# Side-chain replacements in a nanobody against a FAS1-like dehydratase domain

The starting design was a 122-residue nanobody (VHH) directed at a FAS1-like dehydratase domain-containing protein from Bacillaceae. All structures and outcomes here were computed rather than measured, so statements about binding are predictions.

Target sequence: MELLVGLKTEEIEVTVTEEMIQTYLKAIGEISSIGEGEAPITFLMTFWQKIKIPWLQCYEGFIHGEQMFELREPICAGSSYLCSISLTKRTRKRNLEFLVHTLTISNEGKLIGKATSTLIRKIA

Starting nanobody: DVQLVESGGGSVQAGGSLRLSCAASGRSVKLFYMAWFRQAPGKEREFVVAIDTIGGSTSYADSVKGRFTISVDNAKDTVYLQMNSLKPEDTAVYYCAAVGFDFGVLEFYKYWGLGTQVTVSS

Residues are numbered sequentially along each chain, not by an antibody scheme. In the starting model, binder CDR1 lay along target strand residues I63, H64, Q67 and F69 and reached helical T42, to which binder Y33 hydrogen-bonded. CDR2 mainly met the target stretch from E30 to S33. In CDR3, binder F101, F103 and L106 covered target M45, T46, W48, Q49 and Y59, while binder F108 and Y109 sat around target I28.

Each round altered the best design so far, called the parent, and was compared with it.

## 1. F108L

Introducing F108L into CDR3 lowered the predicted affinity. Binder F108 had packed against Y24, A27 and I28 on a target helix, and the variant could not be placed reliably. Leucine is smaller and may have covered this hydrophobic patch less well in this setting. The parent was kept.

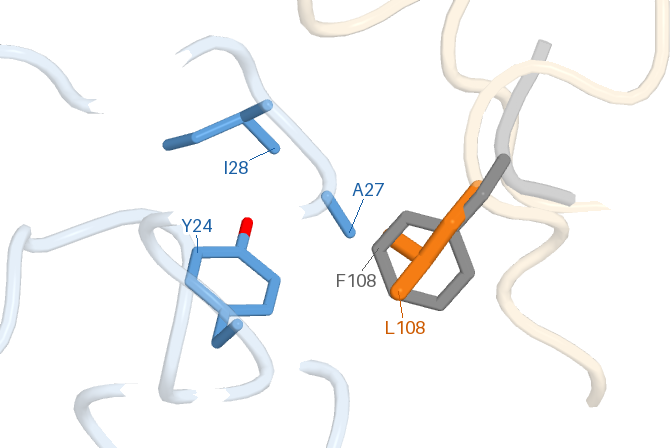
F108L beside target Y24, A27 and I28, with the old side chain gray, the new one orange and target residues blue. In every panel, a dashed line is a polar contact in that particular model; the discussion ignores those that don't recur across predictions.

## 2. S28Q

With S28Q in CDR1, the parent remained the better predicted binder. Binder S28 had only grazed target I63 and H64, and the glutamine variant had no dependable pose. Such light contacts did not explain the loss, and the replacement was dropped.

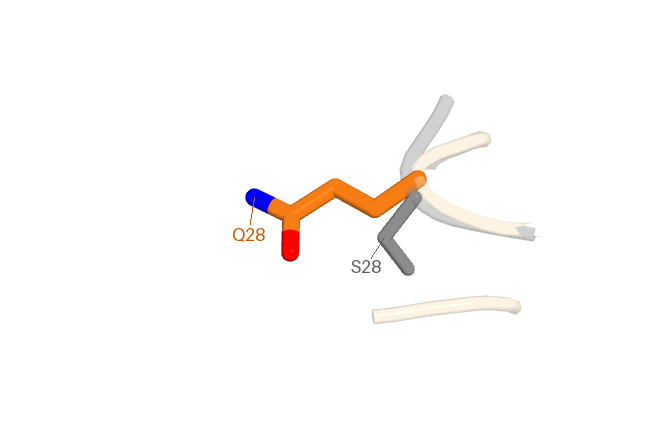
S28Q, with no target residue near enough to be drawn.

## 3. A50N

For A50N in CDR2, the prediction was much better binding. Binder A50 had packed against target I31, whereas asparagine hydrogen-bonded to the backbone of target I28. An amide can satisfy exposed backbone groups that a methyl cannot, which probably suited this helical stretch.

Elsewhere, binder I54 gained contact with target Q67, and binder F103 with target L119. Binder Y33 and S59 left target I31, and binder S57 lost its hydrogen bond to target S33. The variant became the parent.

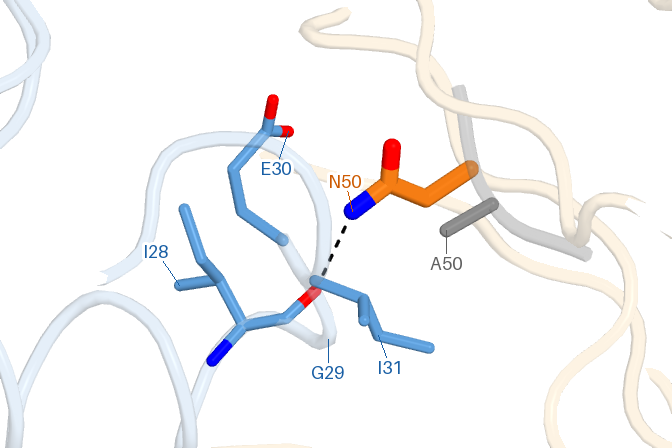
A50N beside target I28, G29, E30 and I31.

## 4. R27G, F32S and Y33A

Once R27G, F32S and Y33A were made in CDR1, the predicted interaction was severely undermined. Binder R27 had only brushed target I63, but binder F32 had packed against target M45, Q67 and F69. Binder Y33 had contacted target I28 and hydrogen-bonded to target T42. No reliable pose remained. Removing two aromatic rings was a plausible cause, although the replacements were not separated. The parent stood.

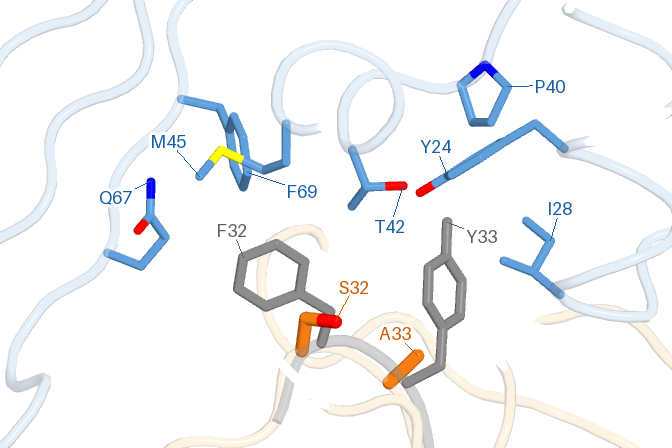
F32S and Y33A laid onto the parent's pose, with target Y24, I28, P40, T42, M45, Q67 and F69.

## 5. D102N

The D102N replacement in CDR3 seemed to help predicted binding. Neither residue touched the target consistently, so direct contacts offered no explanation. Removing a negative charge between binder F101 and F103 may have favored the loop's bound shape. N102 was carried forward.

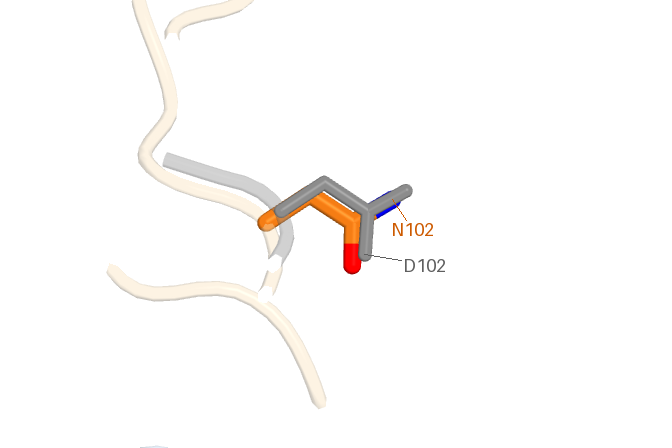
D102N, with no target residue within drawing range.

## 6. F108L

Computationally, F108L on the current parent bound far less favorably than the parent itself. The CDR3 phenylalanine had still rested on target Y24, A27 and I28, and the leucine variant again lacked a trustworthy pose. N50 and N102 apparently did not compensate for the missing ring, and the parent was retained.

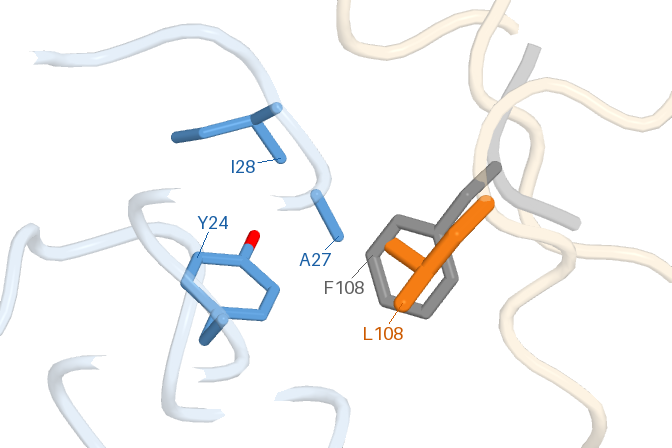
F108L against target Y24, A27 and I28.

## 7. S28P, F32M and S59Y

Introducing S28P and F32M into CDR1 and S59Y into CDR2 sharply lowered the predicted affinity. In this parent, binder S28 shared a backbone hydrogen bond with target H64, and binder F32 packed against target M45, Q67 and F69. Binder S59 only skimmed target E30, I31 and S32.

The variant found no convincing placement. Proline lacks a backbone NH and restricts the loop, methionine lacks a flat ring, and tyrosine adds bulk. Any of these could have contributed, and all were discarded.

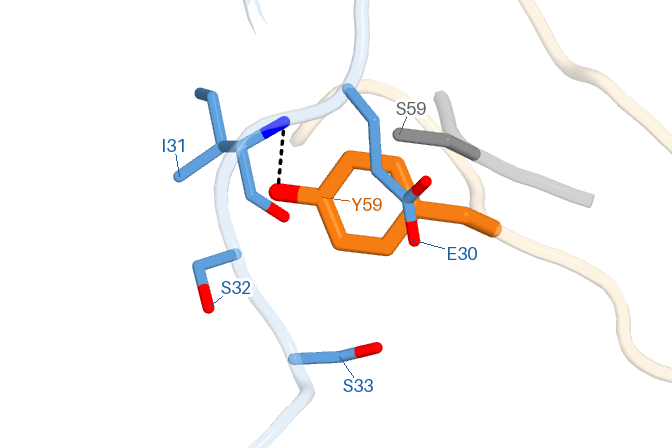
S59Y near target E30, I31, S32 and S33.

## 8. E107Y, F108L and Y109S

With E107Y, F108L and Y109S in CDR3, the parent was outperformed in predicted binding. Binder E107 had made no steady contact, whereas tyrosine packed against target T46. Binder L108 kept only target Y24 from the phenylalanine's patch. Binder S109 gave up the tyrosine's packing and backbone hydrogen bond at target I28.

The pose also shifted. The backbone hydrogen bond with target H64 passed from binder S28 to binder R27, and binder K30 lost its bond to the backbone of target G65. Binder F32 traded target Q67 for T42, and binder Y33 reached target S32.

Leucine, unfavorable twice on its own, was thus accommodated, perhaps because the new pose relied less on a ring at that position. No single replacement could be credited, and all three entered the parent.

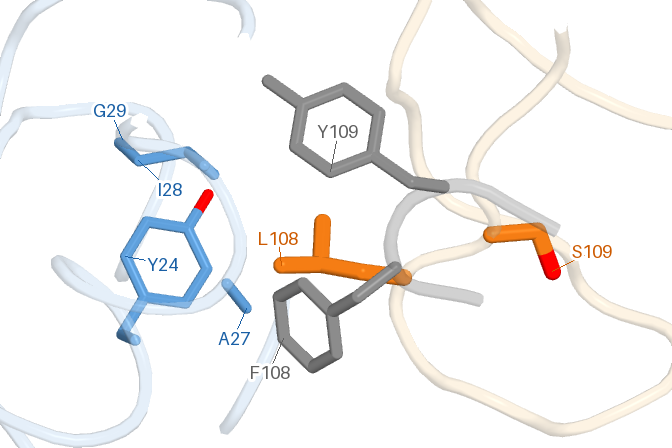
F108L and Y109S beside target Y24, A27, I28 and G29.

## 9. R27I

For R27I in CDR1, the prediction was much worse binding. Binder R27 now packed against target I63 and paired its backbone with target H64, while the variant had no reliable pose. Isoleucine can form the same backbone bond, so its short, branched side chain or missing charge may have unsettled this edge. Arginine was kept.

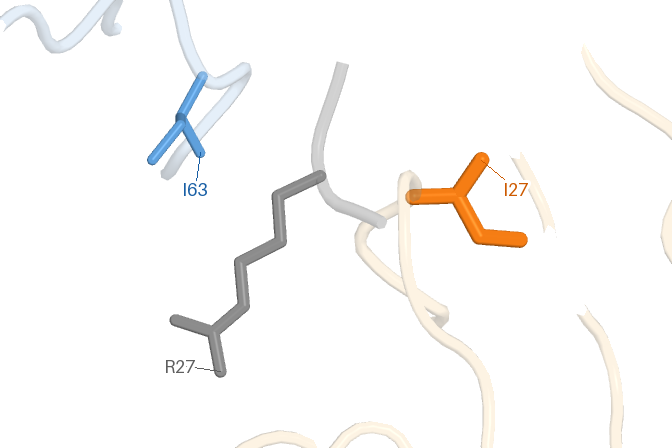
R27I laid onto the parent's pose beside target I63.

## 10. F32N, Y33N and N50K

Once F32N and Y33N were made in CDR1 and N50K in CDR2, the modelled interaction was greatly weakened. Binder F32 had covered target T42, M45 and F69. Binder Y33 had packed against target I28, S32, I34 and T42, also hydrogen-bonding to T42. Binder N50 had hydrogen-bonded to target S33 and the backbone of target I31 and S32.

No dependable pose was found. Small amides probably replaced the rings poorly, and lysine cannot both donate and accept side-chain hydrogen bonds as asparagine does. The effects were not separated, and the parent stood.

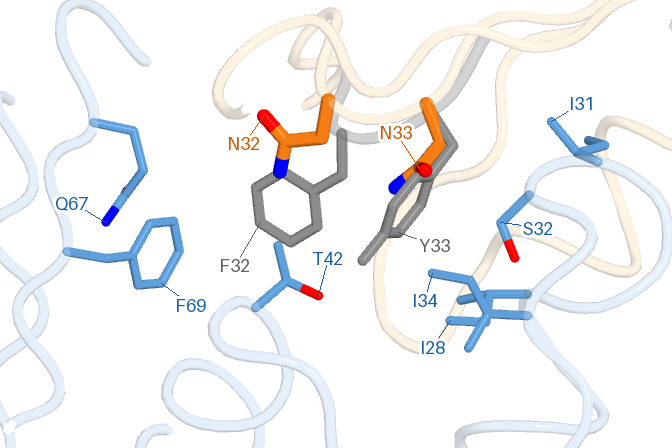
Y33N and F32N laid onto the parent's pose, with target I28, I31, S32, I34, T42, Q67 and F69.

## 11. S59F

The S59F replacement in CDR2 seemed to do little to predicted binding. Serine had no steady contact, and phenylalanine only grazed target S33. Binder K110 moved from target I31 to target A27, packing there and hydrogen-bonding to its backbone. The ring presumably buried too little surface to matter, and the parent was kept.

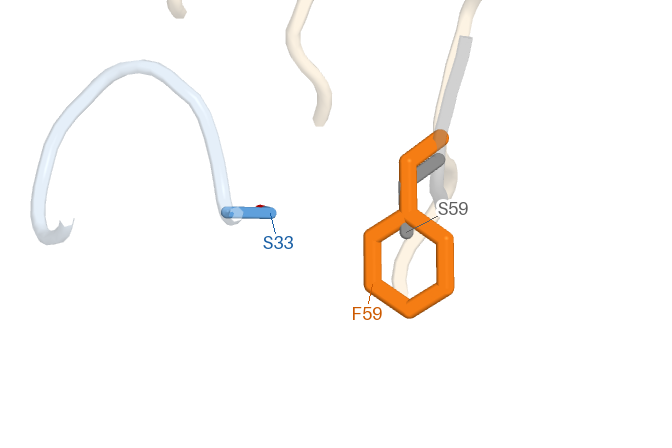
S59F near target S33.

## 12. A97V

Computationally, the binder carrying A97V at the base of CDR3 bound less favorably than the parent. Both residues packed against target I31. Binder Y33 and N50 also met that isoleucine in the variant, and the backbone of binder L106 bonded to target Q49. However, binder R27 lost its hydrogen bond to target H64, binder N50 its bond to target S33, and binder K30 its contact with target Q67. The extra bulk may have nudged the interface out of register. Alanine stayed.

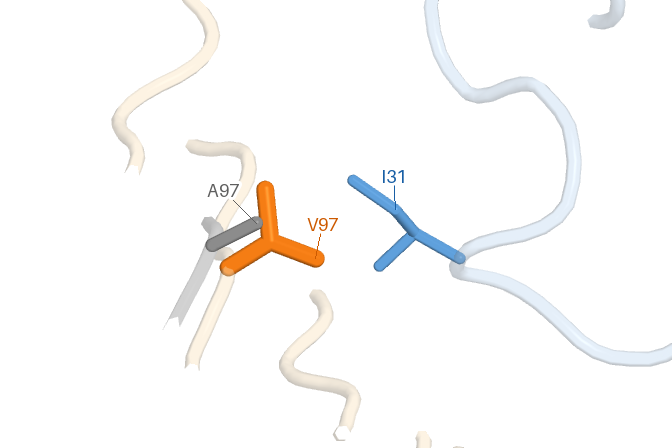
A97V against target I31.

## 13. V99F

Introducing V99F into CDR3 greatly lowered the predicted affinity. Valine had packed against target I28 and I31, whereas phenylalanine met target A27 and I28. Binder F47 gained target G29 and binder N50 bonded to the backbone of target I28, but binder Y33 left target S32 and I34, and binder K30 left target Q67. The ring was probably too large to sit against both isoleucines, and it was not adopted.

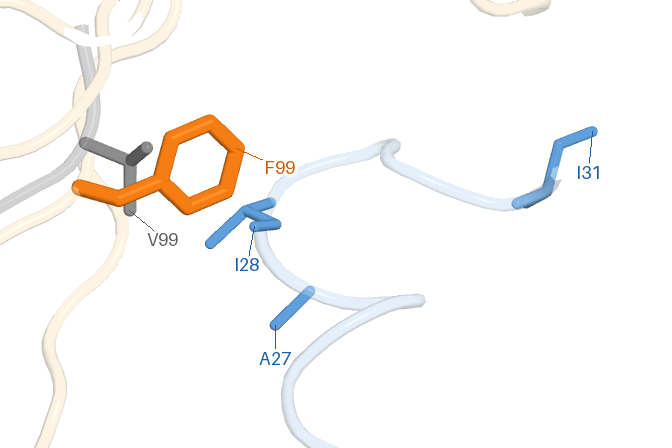
V99F among target A27, I28 and I31.

## 14. I54P, S59G and L106V

With I54P and S59G in CDR2 and L106V in CDR3, the parent remained by far the better predicted binder. Binder P54 still contacted target F69, binder position 59 still had no steady partner, and binder V106 still met target Q49 and Y59. Binder N50 stopped packing against target S32, while binder K30 gained a bond to the backbone of target G65 and binder F101 reached target Q49.

These modest differences did not account for so large a loss. Altered CDR2 flexibility or looser packing by valine remained possibilities. None of the replacements was kept.

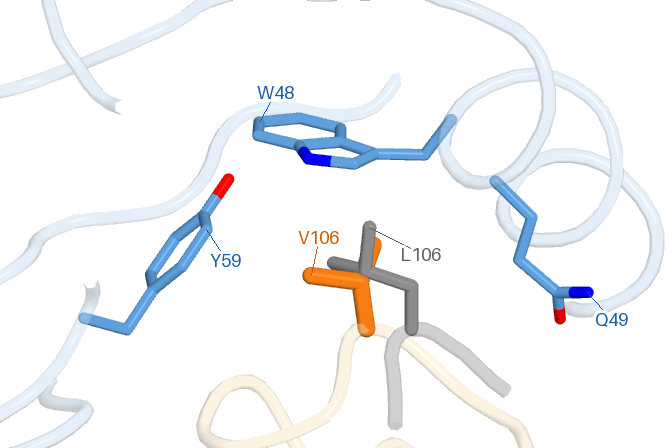
L106V beside target W48, Q49 and Y59.

## 15. R27Y, I54M and A97I

For R27Y in CDR1, I54M in CDR2 and A97I in CDR3, the prediction was worse binding. Binder Y27 only brushed target I63 and H64, without arginine's backbone bond. Binder M54 kept target F69 and added T42, and binder I97 stayed on target I31.

Binder F32, N50 and L108 gained target Q67, I31 and A27, respectively. Binder N50, however, lost its bond to the backbone of target S32, and binder V99 left target I28. The result was consistent with rounds 9 and 12, though it isolated no replacement. The parent was retained.

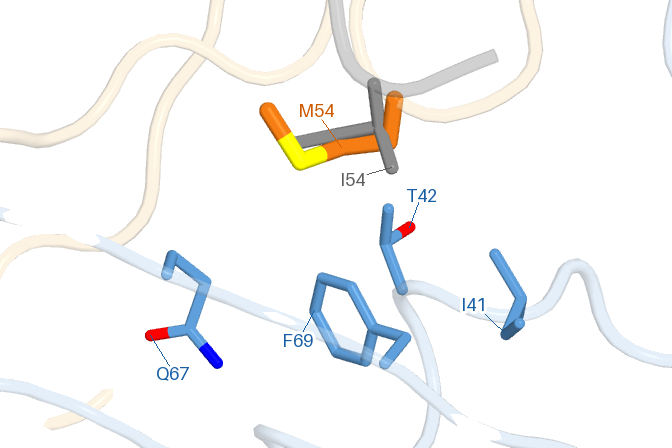
I54M beside target I41, T42, Q67 and F69.

## The best design and what the target favors

The best design came from round 8 and carried A50N, D102N, E107Y, F108L and Y109S. It had a confidently modelled interface and was predicted to bind far better than the start.

Final nanobody: DVQLVESGGGSVQAGGSLRLSCAASGRSVKLFYMAWFRQAPGKEREFVVNIDTIGGSTSYADSVKGRFTISVDNAKDTVYLQMNSLKPEDTAVYYCAAVGFNFGVLYLSKYWGLGTQVTVSS

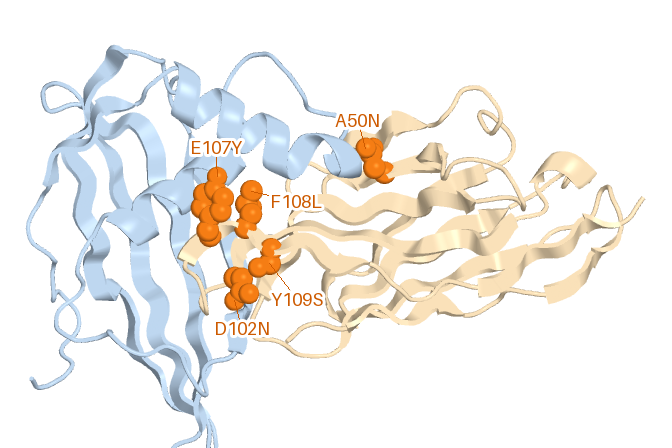
The final complex, with the target pale blue, the binder pale orange and side chains that differ from the start as orange spheres.

The predictions favored compact side chains around target I28 and I31. Binder A97 and V99 supplied small hydrophobic surfaces, and binder N50 supplied hydrogen bonds to target residues 31 to 33. Nearby, binder K110 formed a salt bridge with target E30. At the target strand, arginine was preferred at binder position 27, where it packed on target I63 and paired its backbone with target H64.

Larger hydrophobic residues carried the broad face. Binder F32 and Y33 flanked target T42, binder I54 met target F69, and binder F101, F103 and L106 together covered target M45, W48, Q49 and Y59. F101 and F103 were never replaced and the others only in groups, so their individual importance remained an inference.

Away from steady contact, asparagine was favored over aspartate at binder position 102, while phenylalanine at binder position 59 offered no advantage. The predictions argued against enlarging binder positions 97 or 99, replacing binder R27 with a hydrophobic residue, or stripping the CDR1 rings. They favored leucine at binder position 108 only in the company of Y107 and S109, in the shifted pose.